The target was the bacterial UPF0235 protein GX774_09790, or possibly one domain of it: MKRNVHKPADGAATALLRVRVQPRASRSEITGWREGVLQVRLTAPPVEGAANAACTELLADTLKVAKSAITLVAGAKAREKSFRITGLTQAEAERRLNLILG

The starting design was an 82-residue minibinder: SLLERYEREAREIGAAVRRVLREGRLSPEEVVRFLEEVVEEIPSRRLRRRFLSVLLEEVSKGVDREIFERLARLIYEKFLRQ

Folding the sequences together gives this model.
């Protein structure tokens, strides 16, 4: 069975996001950009695994990608986290995020 | 090994950085900001230097010379200066 994706070489679509997380919020939401960093509120408590999982799920839902397409590359213990997203270009990821921001 | 893991990670992140720089959607400065936490989590200066060297080699494969040189200078100043 062949995948329906193009060749994965240099042309593989990818995006990079730096995210700042505010845990224990009243609702989970992406609230905007500040100096190139995506601002995110999460209902999850400020416990490493919970916040990371909640952030991944929110990003996956917003970007319309599988959770497996989102890799936390740094910031597991920090409020500012670095994610790599596969399957979307930077432009498309930003477009989808900006649509929900209005 | 730990070294091999960091080298593999550097190539993966380097390829992603190359792509976003070619798109013109992130500047070299924004890439360095993305890398701040990544580099901070690398436990030794030797591994940090190797990670960044491999990353830069990967980026060089398809990014305009001026953009690459700016990224390399920023990485040196931010992460590798003594």
């Amino acid at each position: 069975m062949k995948r329906n994706v193009h060749k994965p070489a240099d042309g593989a679509a990818t995006a990079l996001l730096r995210v700042r997380v505010q845990p224990r919020a009243s609702r989970s939401e992406i609230t905007g950009w500040r100096e190139g960093v995506l601002q995110v509120r999460l209902t999850a408590p400020p416990v490493e695994g919970a916040a990371n999982a909640a952030c991944t799920e929110l990003l996956a839902d917003t970007l319309k990608v599988a959770k497996s397409a989102i890799t936390l590359v740094a910031g597991a213990k920090a409020r500012e986290k670095s994610f790599r997203i596969t399957g979307l270009t930077q432009a498309e990821a930003e477009r989808r995020l900006n649509l929900i921001l209005g | 090994s730990l070294l091999e893991r960091y080298e593999r990670e550097a190539r993966e992140i380097g390829a992603a950085v190359r792509r976003v720089l070619r798109e013109g959607r992130l500047s070299p400065e924004e890439v360095v900001r993305f890398l701040e936490e990544v580099v901070e989590e690398i436990p030794s200066r030797r591994l940090r230097r190797r990670f960044l060297s491999v990353l830069l080699e990967e980026v060089s494969k398809g990014v305009d010379r001026e953009i690459f040189e700016r990224l390399a200078r920023l990485i040196y100043e931010k992460f590798l200066r003594q």

The site lay across the target's strands, around Leu16, Val73 and Arg84, and reached a helix at Gln90. The binder covered it with its first two helices and the loop between them. All structures and outcomes here were computed, with a structure prediction model's rating of the interface, rather than an experiment, deciding each comparison. Substitutions always refer to the binder, and the residues they touch belong to the target.

We began with V20H, E23H and F34I. Val20 had rested on the target's Leu16 and Gln90, Glu23 had hydrogen-bonded to the Gln90 backbone, and Phe34 had lain against Leu16, Leu17, Val73, Ser82 and Phe83. This mutant was far less likely to bind, by the model, which could not place it reliably. Isoleucine may have covered that largely nonpolar patch poorly, though either histidine could have contributed.

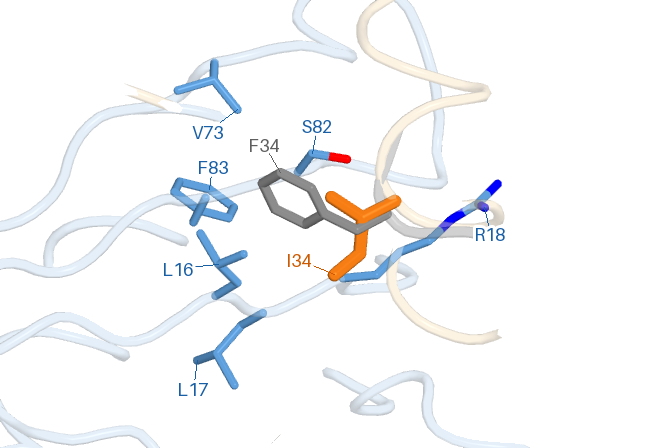
F34I beside the target's Leu16, Val73 and Phe83, with the old side chain gray, the new one orange and target residues blue. Throughout, dashed lines are the polar contacts of just the one model drawn; some don't hold up in repeat predictions, and the text doesn't count them.

The next mutant combined R25Q, E36A and E41L. Arg25 had touched the target's Gln90 and Ala91 and formed a salt bridge with Glu94. Glu36 had paired with target Arg18, while Glu41 had touched Ala74 and hydrogen-bonded to the Gly75 backbone. A much weaker binder was expected, and no dependable pose emerged. Alanine and leucine side chains cannot make those polar bonds, a plausible cause.

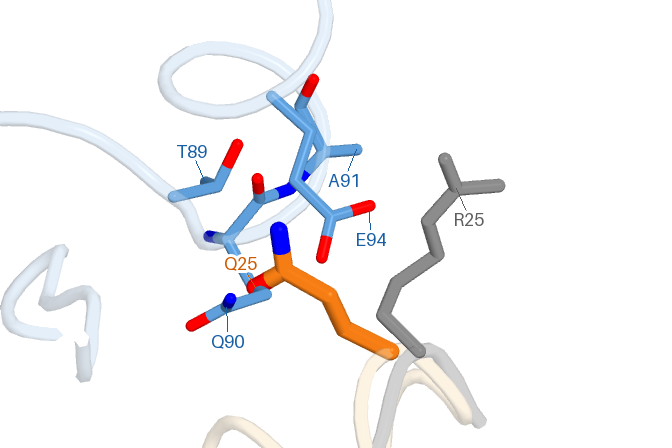
R25Q near the target's Gln90, Ala91 and Glu94.

Then came E23R, R25Q and E37K. Glu23 and Arg25 had met the target's helix at Gln90, and Glu37 had rested on Ala74 and Gly75. The mutant was expected to be a far stronger binder and became the running best. Arg23 now lay against target Thr89, Lys37 stayed on Ala74, and Gln25 hydrogen-bonded to the backbone of Gln90 and Ala91. Elsewhere, binder Ile13 reached Val73 and Leu26 reached Leu16, while a few contacts, including Ala16's with Leu16, lapsed. Glutamine's amide may have suited the exposed backbone, but the credit belonged to the trio.

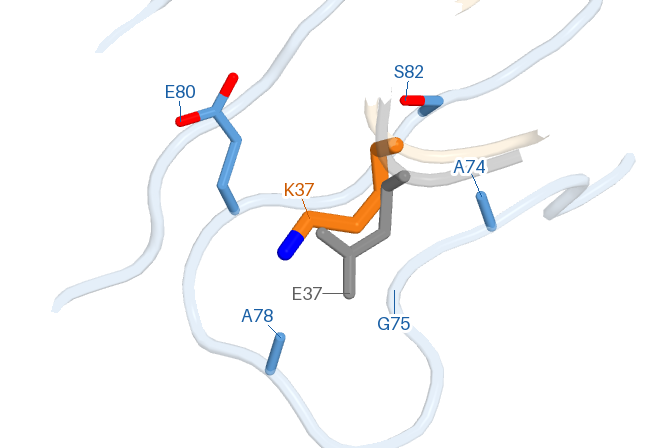
E37K with the target's Ala74, Gly75 and Glu80.

On that new base came E9K, R18M and L26M. The binder's Glu9 and Arg18 had no lasting contacts, whereas Leu26, in the loop, sat on the target's Leu16 and Gln90. By the model, binding became much less likely. With no trustworthy pose, the contacts offered no explanation.

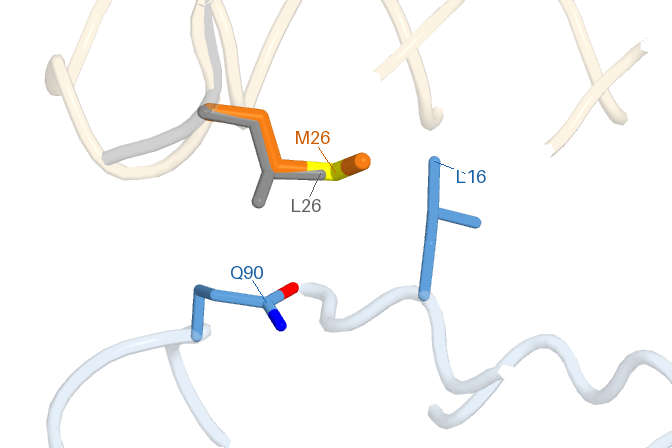
L26M next to the target's Leu16 and Gln90.

Another mutant carried E12Q, R23K and E41Q. Glu12 had formed a salt bridge with the target's Arg84, Arg23 had touched Thr89, and Glu41 had held the Gly75 backbone. These modest changes were expected to give a far weaker binder, and its position was uncertain. Glutamine keeps glutamate's shape without its charge, so charge may have mattered at either site.

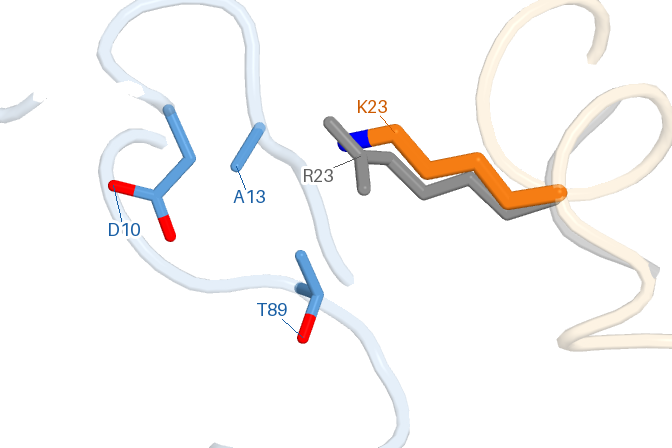
R23K near the target's Asp10 and Thr89.

E12K, R19I and F34L altered the partner of target Arg84, an arginine lying on Ala12 and Thr14, and the ring over the strands. The model judged this mutant far less likely to bind and found no firm placement. Lysine probably repelled Arg84, and leucine offered less surface than phenylalanine.

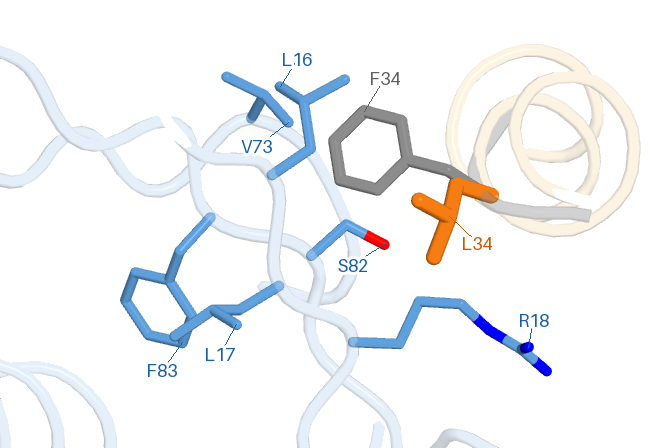
F34L among the target's Leu16, Val73 and Phe83.

We turned to L26I, R33Q and K37R. Leu26 had touched the target's Leu16 and Gln90, Arg33 had sat near the like charge of Arg18, and Lys37 had rested on Ala74. Much weaker binding was expected, with no reliable pose. Removing a repulsion should help in principle, so isoleucine's branch near the backbone or arginine's bulkier tip may have outweighed any benefit.

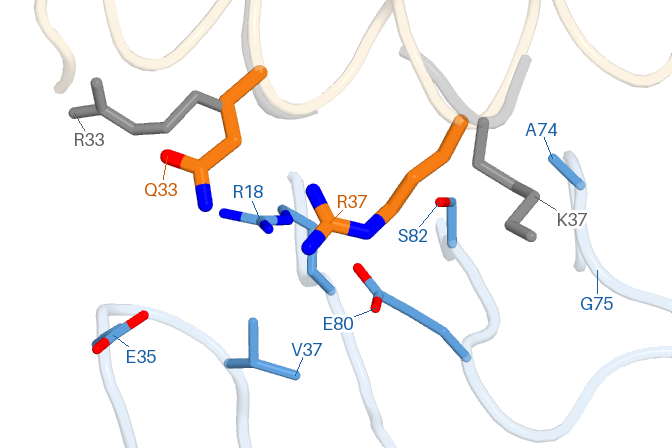
K37R and R33Q with the target's Arg18, Ala74 and Glu80.

V20L, R23K and E41N followed. Val20 had nestled against the target's Thr14 and Leu16, Arg23 against Thr89, and Glu41 against Ala74 and the Gly75 backbone. This was expected to be a much weaker binder. It docked differently, with Leu20 also reaching Arg84, Lys23 lacking a steady partner, and Asn41 hydrogen-bonding to Glu80. Those new contacts apparently did not make up for the old arrangement.

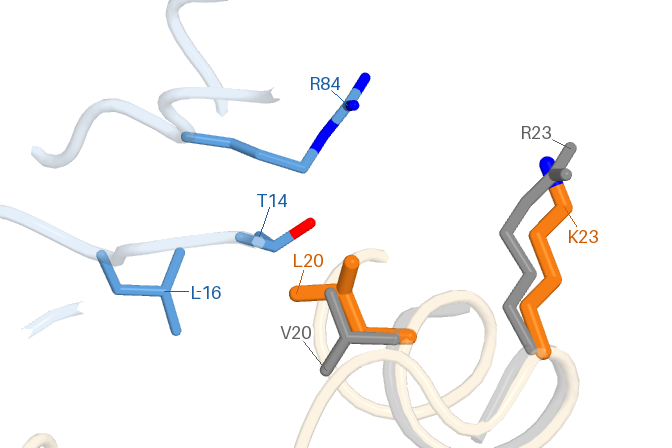
V20L and R23K with the target's Thr14, Leu16 and Arg84.

Next were Q25S, L26T and V38L. Gln25 had bonded to the target's helix backbone, Leu26 had covered Leu16 and Gln90, and Val38 had touched Ala74. The modelled chance of binding fell sharply, and the pose was unresolved. Serine and threonine were perhaps too short to reach across from the loop, though the larger Leu38 might also have crowded Ala74.

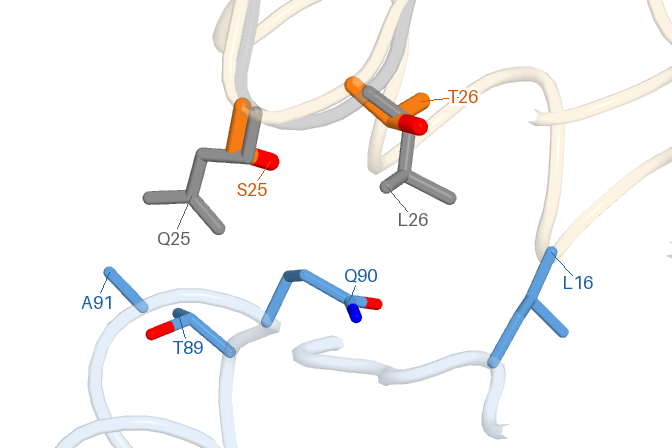
Q25S and L26T beside the target's Leu16, Gln90 and Ala91.

With E12M, V20K and F34H, the mutant changed the glutamate paired with target Arg84 and both the valine and the phenylalanine touching Leu16. Binding was far less likely, by the model, and no convincing complex formed. It had given up a salt bridge and brought polar groups to a greasy surface, and either could have been costly.

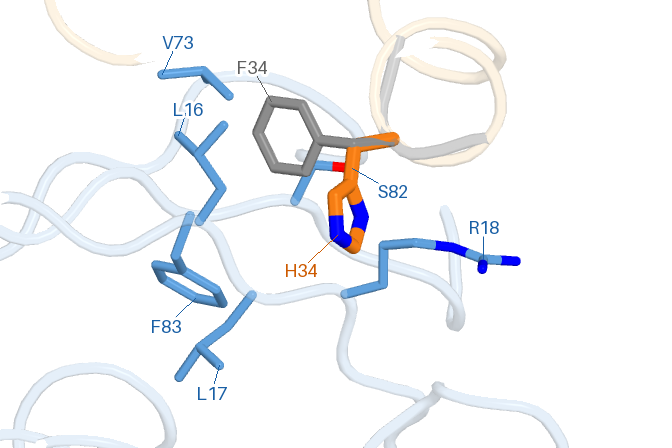
F34H against the target's Leu16, Val73 and Phe83.

L3M, V17A and R18M all fell in the binder's first helix. Leu3 and Arg18 had no regular target partners, and Val17 only grazed target Leu16. The mutant was expected to be a stronger binder and took over as the running best. The new side chains remained just as peripheral, but binder Ala16 regained its contact with Leu16. The smaller Ala17 may have let the helix settle, although the contacts explained little.

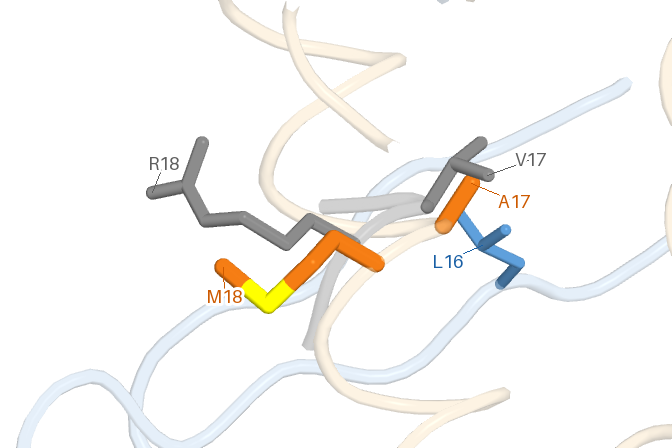
V17A and R18M near the target's Leu16.

To this design were added R19E, L26M and F68L. Arg19 had lain on the target's Ala12 and Thr14, hydrogen-bonding to the Ala12 backbone. Leu26 had touched Leu16 and Gln90, and Phe68, in the fourth helix, had no steady target contact. By the model, this mutant was more likely to bind, so it became the running best. Glu19 kept the packing without the hydrogen bond, Met26 kept leucine's partners, and Leu68 stayed clear, leaving the gain unexplained. R18M and L26M had now both been accepted, casting suspicion on E9K in their earlier combination, though the backgrounds differed.

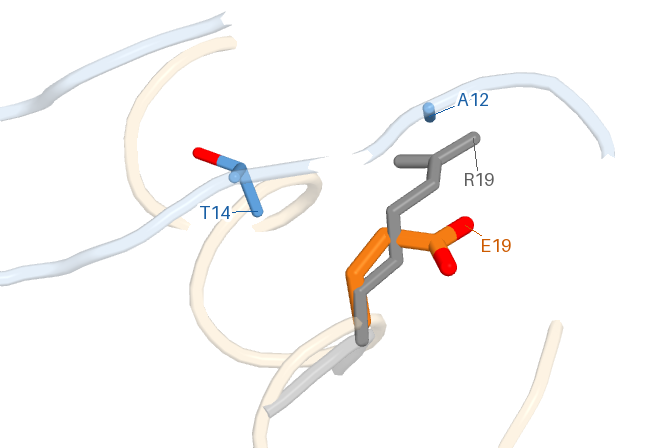
R19E beside the target's Ala12 and Thr14.

We then came to A17L, R23E and E41K. Ala17 had just brushed the target's Leu16, Arg23 by now paired with Asp10 while touching Thr89, and Glu41 still held the Gly75 backbone. A far weaker binder was expected. Leu17 remained marginal, but the pose changed, with Glu23 bridging to Arg84 and Lys41 to Glu80. The reversed charges probably drew the binder toward different partners in a poorer overall fit.

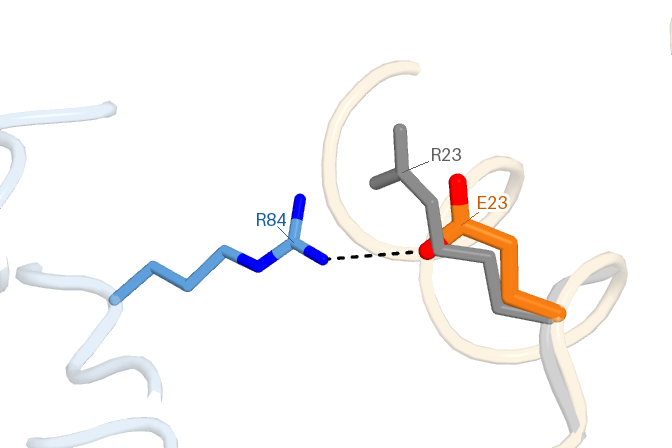
R23E with the target's Arg84.

E12K, E19V and E41I replaced the glutamates that met the target's Arg84, its Ala12 and Thr14, and its Gly75 backbone, respectively. The model made binding much less likely and settled on no pose. Losing polar anchors on both helices was a reasonable explanation.

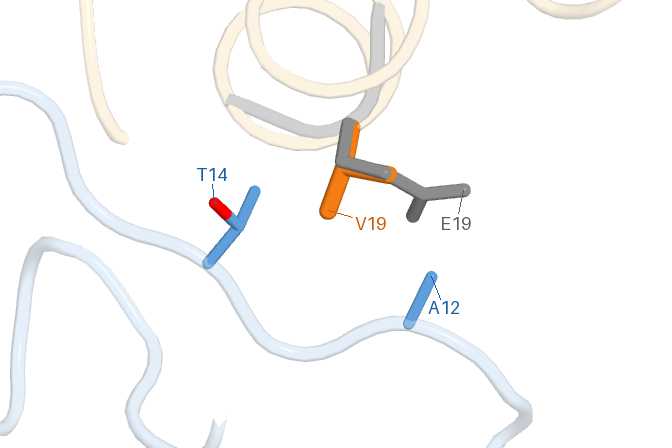
E19V next to the target's Ala12 and Thr14.

In the mutant with E12Q, E19P and M26I, the old residues had paired with target Arg84, rested on Ala12 and Thr14, and covered Leu16 and Gln90. It was expected to be a much weaker binder, and its placement was unreliable. Besides the missing salt bridge, proline may have disrupted the first helix, since it cannot donate a backbone hydrogen bond.

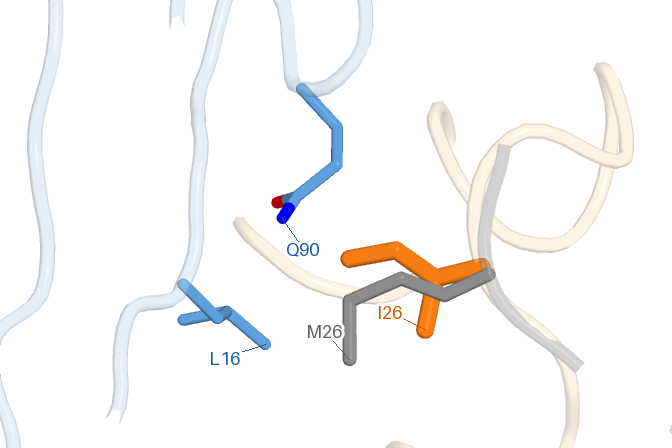
M26I beside the target's Leu16 and Gln90.

E12K, Q25E and F34N acted on the salt bridge to target Arg84, the bonds to the Gln90 and Ala91 backbone, and the ring's broad footprint. Here the modelled likelihood of binding dropped steeply, without a credible pose. Each change was suspect: lysine reversed a charge, glutamate lacked glutamine's hydrogen-bond donor, and asparagine was small and polar.

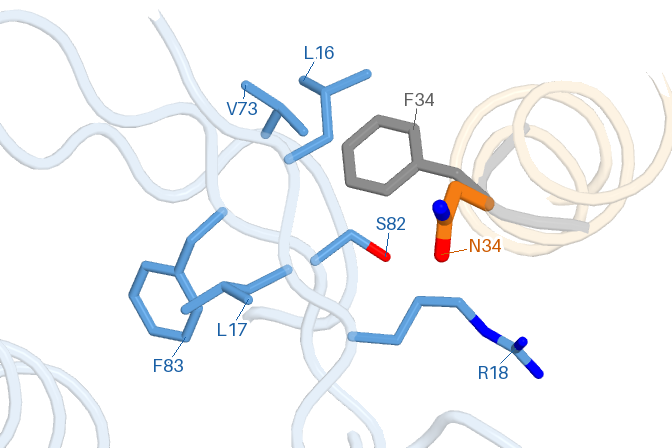
F34N among the target's Leu16, Val73 and Phe83.

M26L, F34L and K37R came next. Met26 had touched the target's Leu16 and Gln90, Phe34 had spanned the strands, and Lys37 had rested on Ala74 and Gly75. The mutant was expected to be a far weaker binder and could not be positioned with confidence. Leucine had served at position 26 before, so the lost ring or Arg37 seemed the likelier cause.

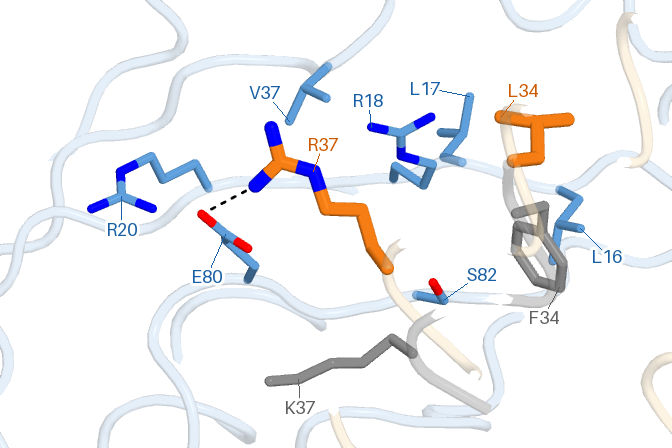
F34L and K37R with the target's Leu16, Arg18 and Glu80.

The best design overall therefore carried L3M, V17A, R18M, R19E, E23R, R25Q, L26M, E37K and F68L. It had a confidently modelled interface and was expected to be a far stronger binder than the start: SLMERYEREAREIGAAAMEVLRRGQMSPEEVVRFLEKVVEEIPSRRLRRRFLSVLLEEVSKGVDREILERLARLIYEKFLRQ

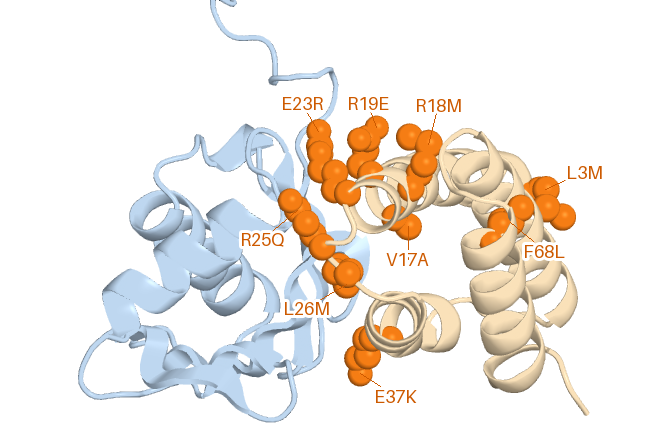
The final complex, with the target pale blue, the binder pale orange and side chains that differ from the start as orange spheres.

What did this target want? Since substitutions always came in threes, the lessons were inferences. The predictions favored an aromatic Phe34 over the target's Leu16, Val73 and Phe83, with a compact, nonpolar Val20 near Thr14. They favored acidic side chains at binder positions 12 and 41, facing target Arg84 and the Gly75 backbone. Every mutant that replaced any of these residues fared far worse.

Around that core, the predictions favored Arg23 toward the target's Asp10 and Thr89, the amide of Gln25 on the helix backbone, methionine or leucine at position 26 over Leu16, and Lys37 on Ala74. The changes to avoid were smaller or polar replacements for Phe34, neutral or reversed charges at 12 and 41, isoleucine or threonine at 26, and proline within the first helix.